The starting design was a 67-residue minibinder, two helices joined by an aspartate-rich loop, modelled against a LuxR-family two-component transcriptional regulator from Paucidesulfovibrio (possibly a single domain of that protein). Every structure and binding outcome described here was computed, and none was measured.

Target sequence: MEEEIKVLIADGHPLVRAGVITVLKGVQGVKVLGEASDWREAMSLMREAEPDVLVLDLSLPQGGGVRCIRELRKSFPRVAPVVLSSRSSEDHVLASLDAGALGYVLKEDPLDEVCNALKSVCSGKTYLSSNTAHELATGYLSARRAGKVPTVLEALTAREREVFHLVGGGKKNREVAEHLFISIKTVEKHRANIMRKLQLRSATELRQLWQKLGFGS

Starting binder sequence: NNSSRAQKRILKELKPAFKILKIMEKIYEDDDDDDDDDDDDDRKKQIKRWIRLLKFVIDAFEKQMDQ

Both binder helices lay against a largely helical surface. The first set Leu14 and Ala17 against target Tyr140, and Met24 against the target loop from Pro150 to Val152. The second ran from Trp50, also on Tyr140, through Leu53, Phe56, Val57 and Phe61 to Gln64, which hydrogen-bonded to target Ser130. Each variant was built on and compared with the baseline, the best design up to that point. All mutations were in the binder.

The variant I23R+W50I+A60V was predicted to bind more weakly than the starting design. Trp50 had spread across target Glu90, Tyr140, Ala143 and Val149, whereas isoleucine reached only Tyr140 and Val149. Arg23, like the isoleucine before it, merely grazed the target, and Val60 added a contact with target Ala133. Losing the broad indole ring may have outweighed that gain, although the mutations were not tested separately.

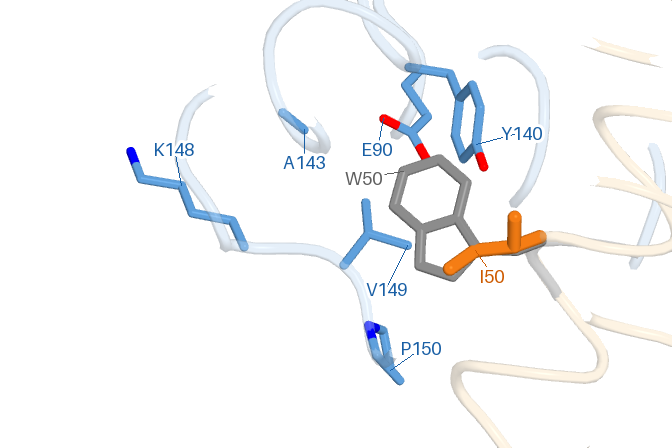
W50I is shown near target Glu90, Tyr140, Ala143 and Val149, with the old side chain in gray, the new one in orange and target residues in blue. These views use one predicted model apiece and draw its polar contacts as dashes; only those that persist from model to model count as bonds in the text.

L53I+F56K gave a design expected to bind more weakly. In the second helix, Ile53 kept target Leu94 and Leu136 but lost Glu90, while Lys56 stayed on target Leu97 and also reached Thr126. A charge beside a leucine, and a β-branched residue less suited to a helix, were both possible costs.

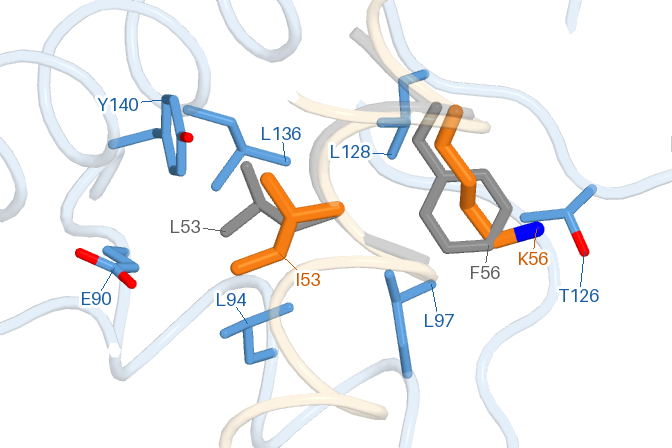
L53I and F56K are shown with target Glu90, Leu94, Leu97, Thr126 and Leu136.

With E13D+M24F+W50V, the binder was predicted to bind far more weakly. No reliable pose emerged, so only the former contacts could be examined. Glu13 had formed a salt bridge with target Arg144, Met24 had rested on the Pro150 loop, and Trp50 had covered Tyr140. Shortening the acid, stiffening the loop contact and removing the indole may each have contributed.

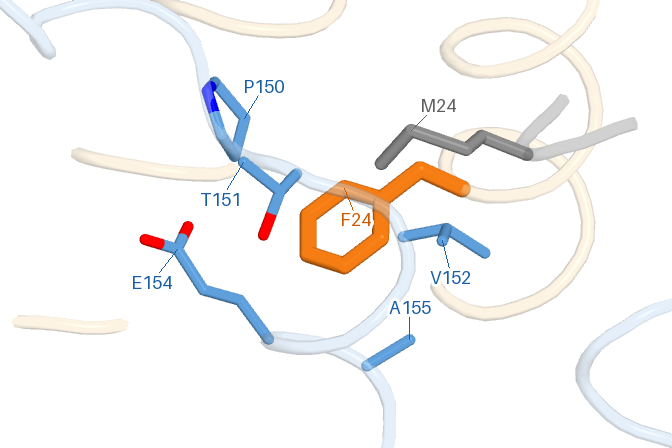
M24F is shown beside target Pro150, Thr151 and Val152.

Q7H+E13D+L14R was predicted to bind much more weakly, and its placement on the target was uncertain. Gln7 had only brushed the target, but Leu14 had lain against target Tyr140 and Leu141. Arginine there would bring positive charge to a nonpolar patch near target Arg144, while the shorter Asp13 might reach that arginine less easily.

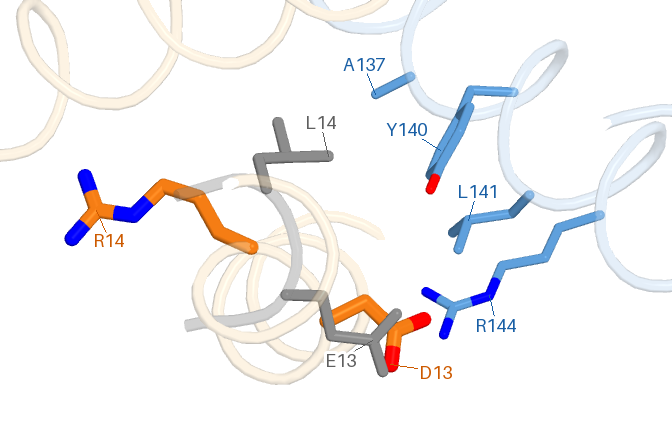
L14R and E13D are shown with target Tyr140, Leu141 and Arg144.

For K26L+V57G+Q64N, the prediction was a design that bound far more weakly, with no dependable pose. Lys26 had touched target Gln199, Val57 had sat against Leu136 and Ala137, and Gln64 had bonded to Ser130. Glycine removes a packing side chain and tends to destabilize helices, and asparagine shortens the reach of the amide, so several explanations remained open.

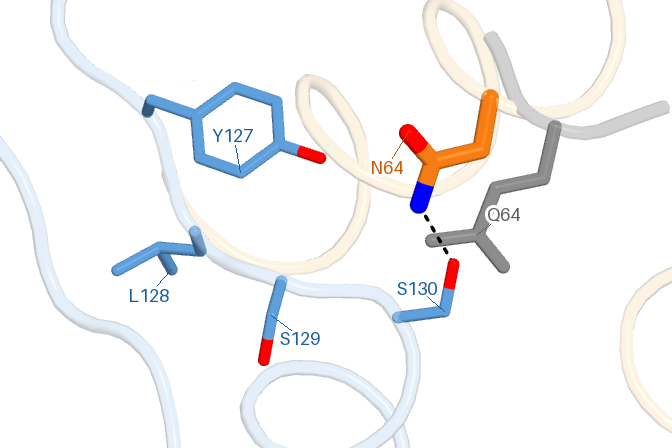
Q64N is shown near target Leu128, Ser129 and Ser130.

L53Y+F61Y was predicted to bind more weakly. Tyr53 retained target Leu94 and Leu136, reached Tyr140, and hydrogen-bonded to Glu90 and the Leu136 backbone. Tyr61 kept the packing of phenylalanine and added a hydrogen bond to target His134. These gains did not explain the result, though hydroxyl groups must give up water to enter an interface, and new bonds do not always repay that cost.

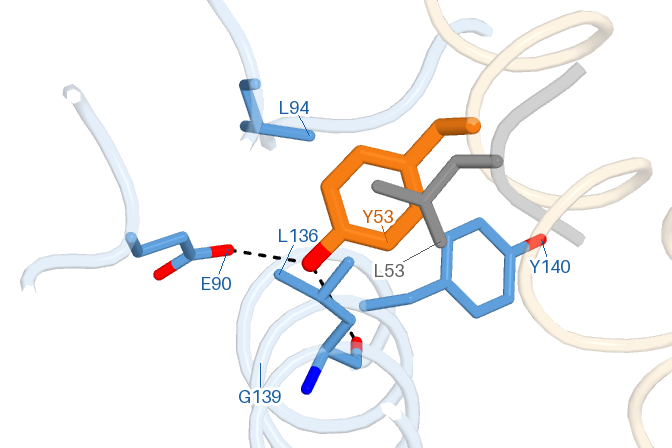
L53Y is shown among target Glu90, Leu94, Leu136 and Tyr140.

The aromatic substitutions M24F+I47W+R49F yielded a variant modelled to bind more weakly. Phe24 and Trp47 met the same residues of the target's Pro150 loop as their predecessors, and Phe49 added target Glu90 to its Leu94 contact. Elsewhere, binder Leu21 gained target Val149, but the salt bridge from binder Arg43 to target Glu154 disappeared. The rings may have added bulk without improving the fit.

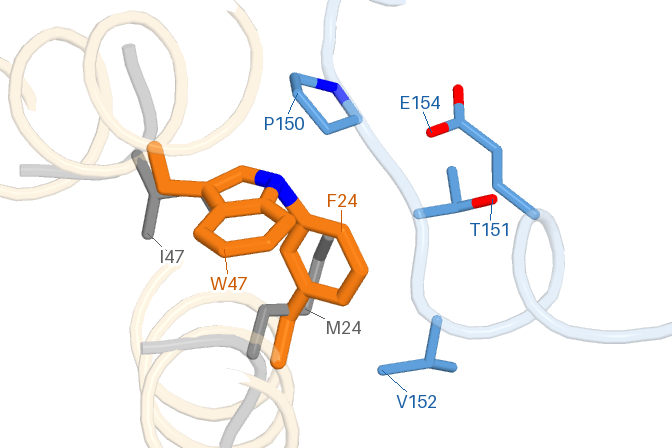
M24F and I47W are shown with target Pro150, Thr151, Val152 and Glu154.

A17F+F56E+K63H was expected to bind far more weakly. It could not be placed with confidence. Ala17 had been close against target Tyr140, where a phenyl ring might not fit, and Glu56 would put an acid where phenylalanine had covered target Leu97. Lys63 had made only glancing contact, and the effect of histidine there was unresolved.

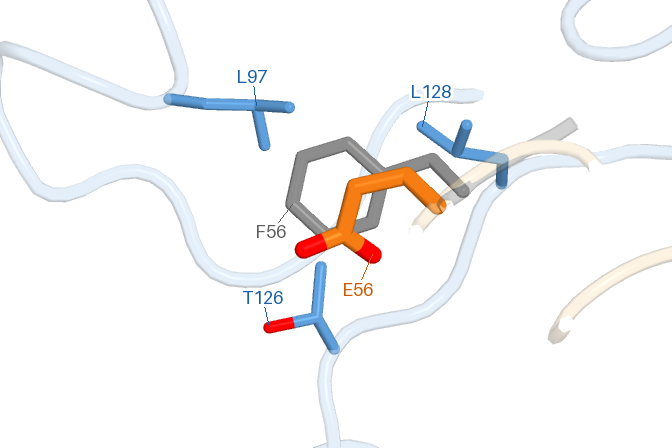
F56E is shown beside target Leu97, Thr126 and Leu128.

R43K+K63F was predicted to bind more tightly and became the baseline. Near the end of the second helix, Lys63 had skimmed target Ser120 and Thr126, whereas Phe63 lay against Asn116, Ser120 and Tyr127. Lys43 gave up the salt bridge to target Glu154, suggesting that this pairing was dispensable. The ring's coverage of a little-used surface was a plausible source of the gain, but it was not isolated from R43K.

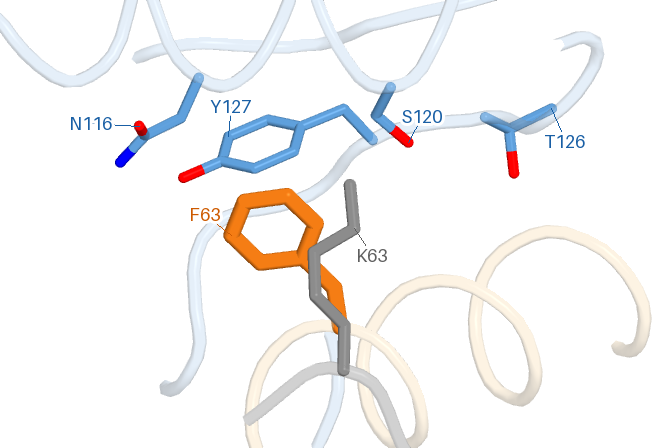
K63F is shown with target Asn116, Ser120, Thr126 and Tyr127.

Added to this baseline, P16E+Q64E produced a design predicted to bind more weakly. Pro16 had lacked a steady partner, and glutamate formed a salt bridge with target Lys212. Glu64 preserved the hydrogen bond to target Ser130 but no longer packed against it. The neutral amide may have suited that site better than a strongly hydrated carboxylate.

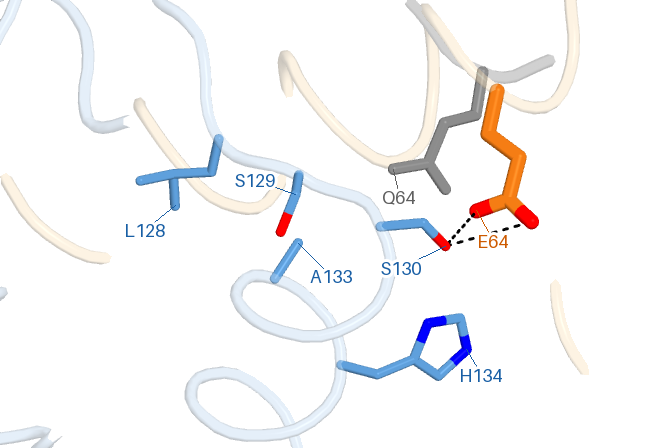
Q64E is shown near target Ser130, Ala133 and His134.

L21Y+R49Y left predicted binding about the same, and the baseline was retained. Leu21 had scarcely reached target Tyr140 and Pro150, while tyrosine packed against both and hydrogen-bonded to Tyr140 and the Pro150 backbone. Tyr49 rested on target Leu94 in place of the salt bridge that Arg49 made with Asp98 in this baseline. Target Pro150 also lost binder Met24 and gained Trp50, so gains and losses may have cancelled.

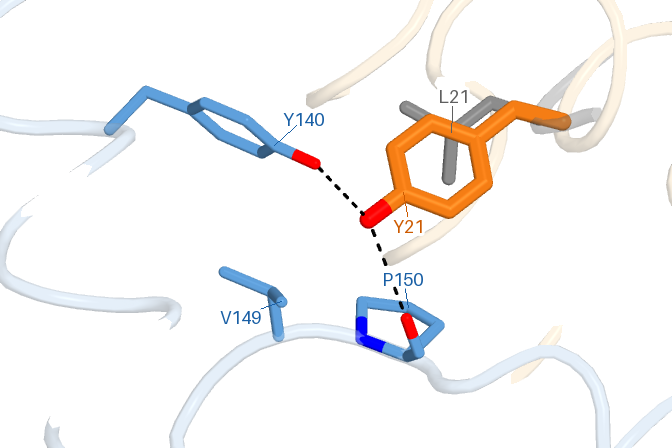
L21Y is shown with target Tyr140, Val149 and Pro150.

The variant I23L+D35I+D59E was predicted to bind about as tightly as the baseline and was not carried forward. Leu23 loosened a contact with target Leu198, while Ile35, in the binder's loop, found target Ala155. Glu59 packed less against target Thr126 than aspartate had but preserved the hydrogen bonds to its side chain and backbone, suggesting that either acid could serve.

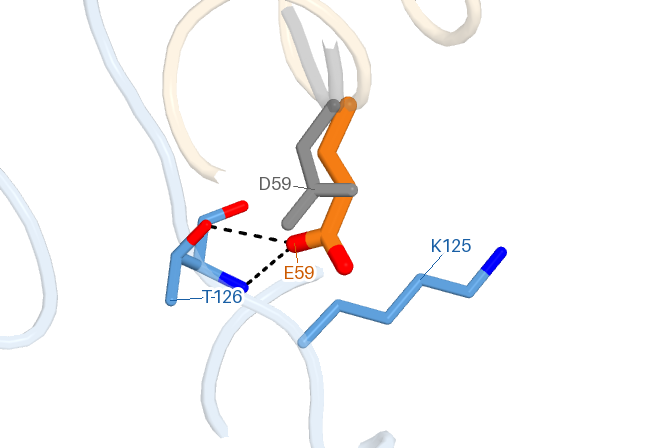
D59E is shown beside target Lys125 and Thr126.

E13Q+I27V+F56V made little difference to predicted binding, so the baseline stood. Gln13 replaced the salt bridge to target Arg144 with a hydrogen bond and touched Leu141. Val27 drew back from target Ala155 and Lys197, and Val56 kept Leu97 and Leu128 while losing Leu102 and Thr126. Binder Ile20 and Asp30 gained contacts that may have compensated. A smaller nonpolar residue thus seemed tolerable at position 56, as did an uncharged one of similar length at 13.

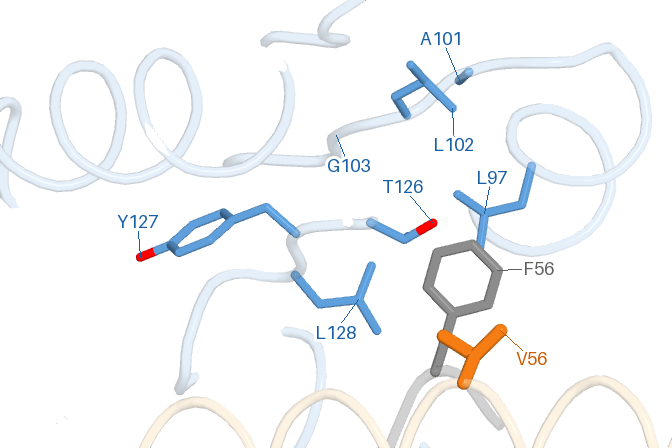
F56V is shown with target Leu97, Leu102, Thr126 and Leu128.

With R49Y+W50L+D59A, the design was expected to bind more weakly. Leu50 kept target Tyr140 and Val149 but lost Ala143, and Ala59 gave up all steady contact with Lys125 and Thr126. Tyr49 traded the salt bridge to target Asp98 for contacts with Glu90 and Leu94. Because R49Y had appeared earlier without a net penalty, the missing indole and carboxylate were the likelier causes.

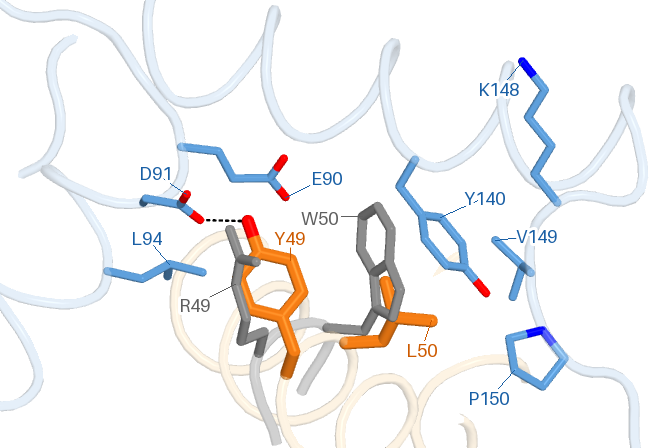
W50L and R49Y are shown near target Glu90, Leu94, Tyr140 and Val149.

L53Y+E62Y was modelled to bind more weakly. Where Leu53 had touched target Leu136, tyrosine also reached Leu94 and Tyr140 and bonded to the Leu136 backbone. Tyr62 lost the salt bridge to target Lys125 and found no replacement. That loss could account for the result, but both variants containing Tyr53 had now fallen short, hinting at a poor fit despite the added contacts.

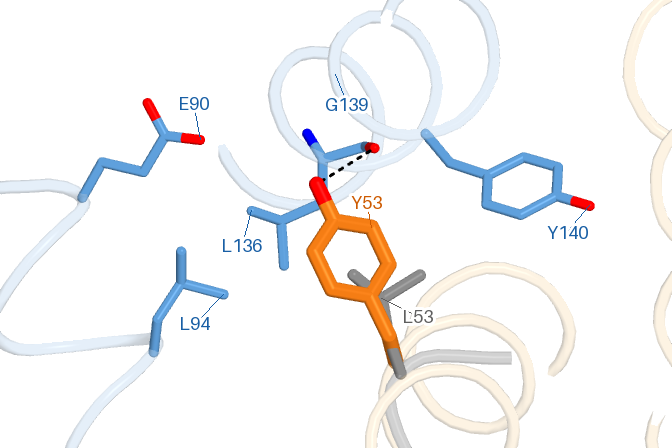
L53Y is shown with target Leu94, Leu136, Gly139 and Tyr140.

The prediction for R9A+A17D+Q46E was that it would bind more tightly, and it became the baseline. In the first helix, Asp17 kept alanine's contact with target Tyr140, added a hydrogen bond to it and formed a salt bridge with Arg144. Position 9 had no steady partner before or after, and Glu46 stayed on target Pro150. A short acid complementing both tyrosine and arginine was the most evident explanation, although all three mutations also made the binder more negative.

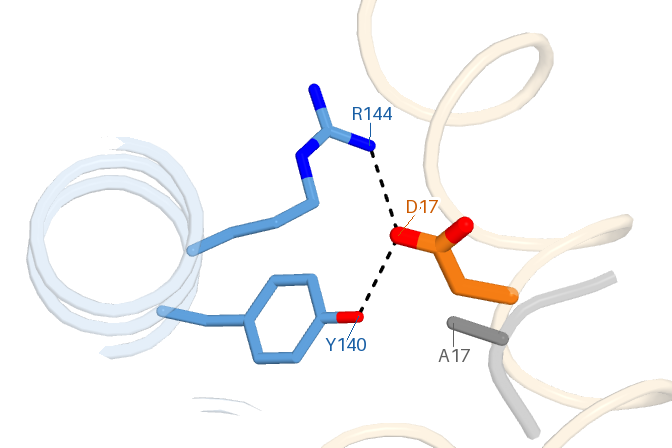
A17D is shown beside target Tyr140 and Arg144.

L21Y+F56P was predicted to bind more weakly than this baseline. Tyr21 again bonded to target Tyr140 and the Pro150 backbone, but binder Met24 slipped off Pro150 and Val152, and Ile27 left Ala155. Pro56 kept target Leu97 and Thr126 while losing Leu102, Tyr127 and Leu128. Proline lacks the backbone NH that a helix needs and may have distorted the second helix, though crowding by Tyr21 could also have contributed.

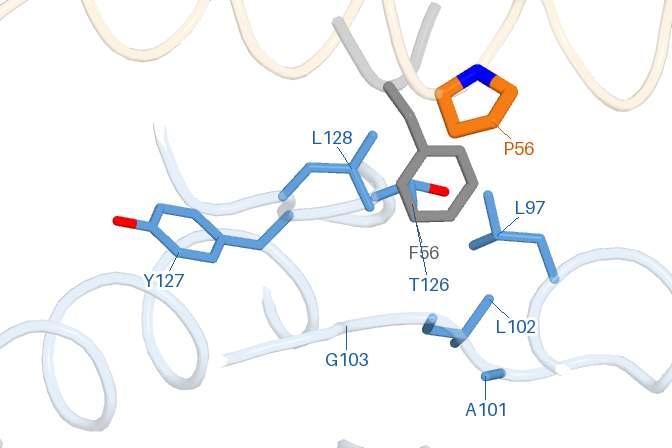
F56P is shown with target Leu97, Leu102, Thr126, Tyr127 and Leu128.

The best design overall carried R9A+A17D+R43K+Q46E+K63F. It had a confidently modelled interface and was predicted to bind far more tightly than the starting design.

Final binder sequence: NNSSRAQKAILKELKPDFKILKIMEKIYEDDDDDDDDDDDDDKKKEIKRWIRLLKFVIDAFEFQMDQ

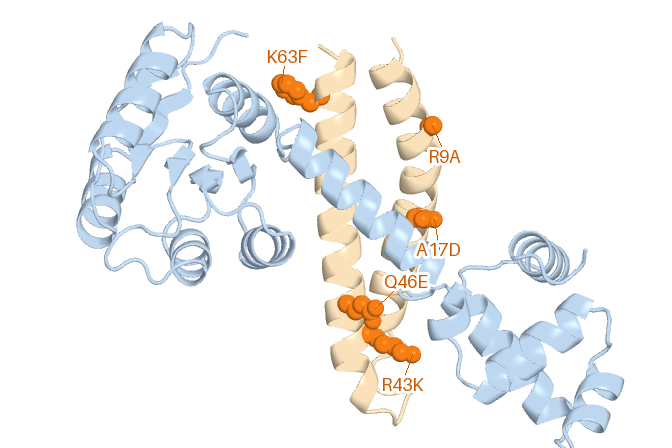
The whole final complex is shown with the target in pale blue, the binder in pale orange and the side chains that differ from the start as orange spheres.

Taken together, the predictions favored a nonpolar core with well-placed polar partners at its edges, although every inference rested on combined mutations. Binder Leu14, Trp50 and Leu54 surrounded target Tyr140, and a large aromatic was preferred at 50. Leucine at 53 and valine at 57 suited target Leu136, a nonpolar residue at 56 suited Leu97 and Leu128, and methionine at 24 suited the Pro150 loop. Phe61 covered target Ala133 and His134, and Phe63 extended the interface to Tyr127. Among polar residues, the favored choices were aspartate at 17 for target Tyr140 and Arg144, glutamate or glutamine at 13 for Arg144, either acid at 59 for Thr126, and glutamine at 64 for Ser130.

The predictions disfavored variants that shrank Trp50, shortened Glu13, removed the acid at 59 or 62, placed charge at 14 or 56, or put proline at 56 or glycine at 57. The same held for those with aromatic rings at 17, 24 or 53. Extra contacts alone were an unreliable guide, since several variants gained them and were still predicted to bind more weakly.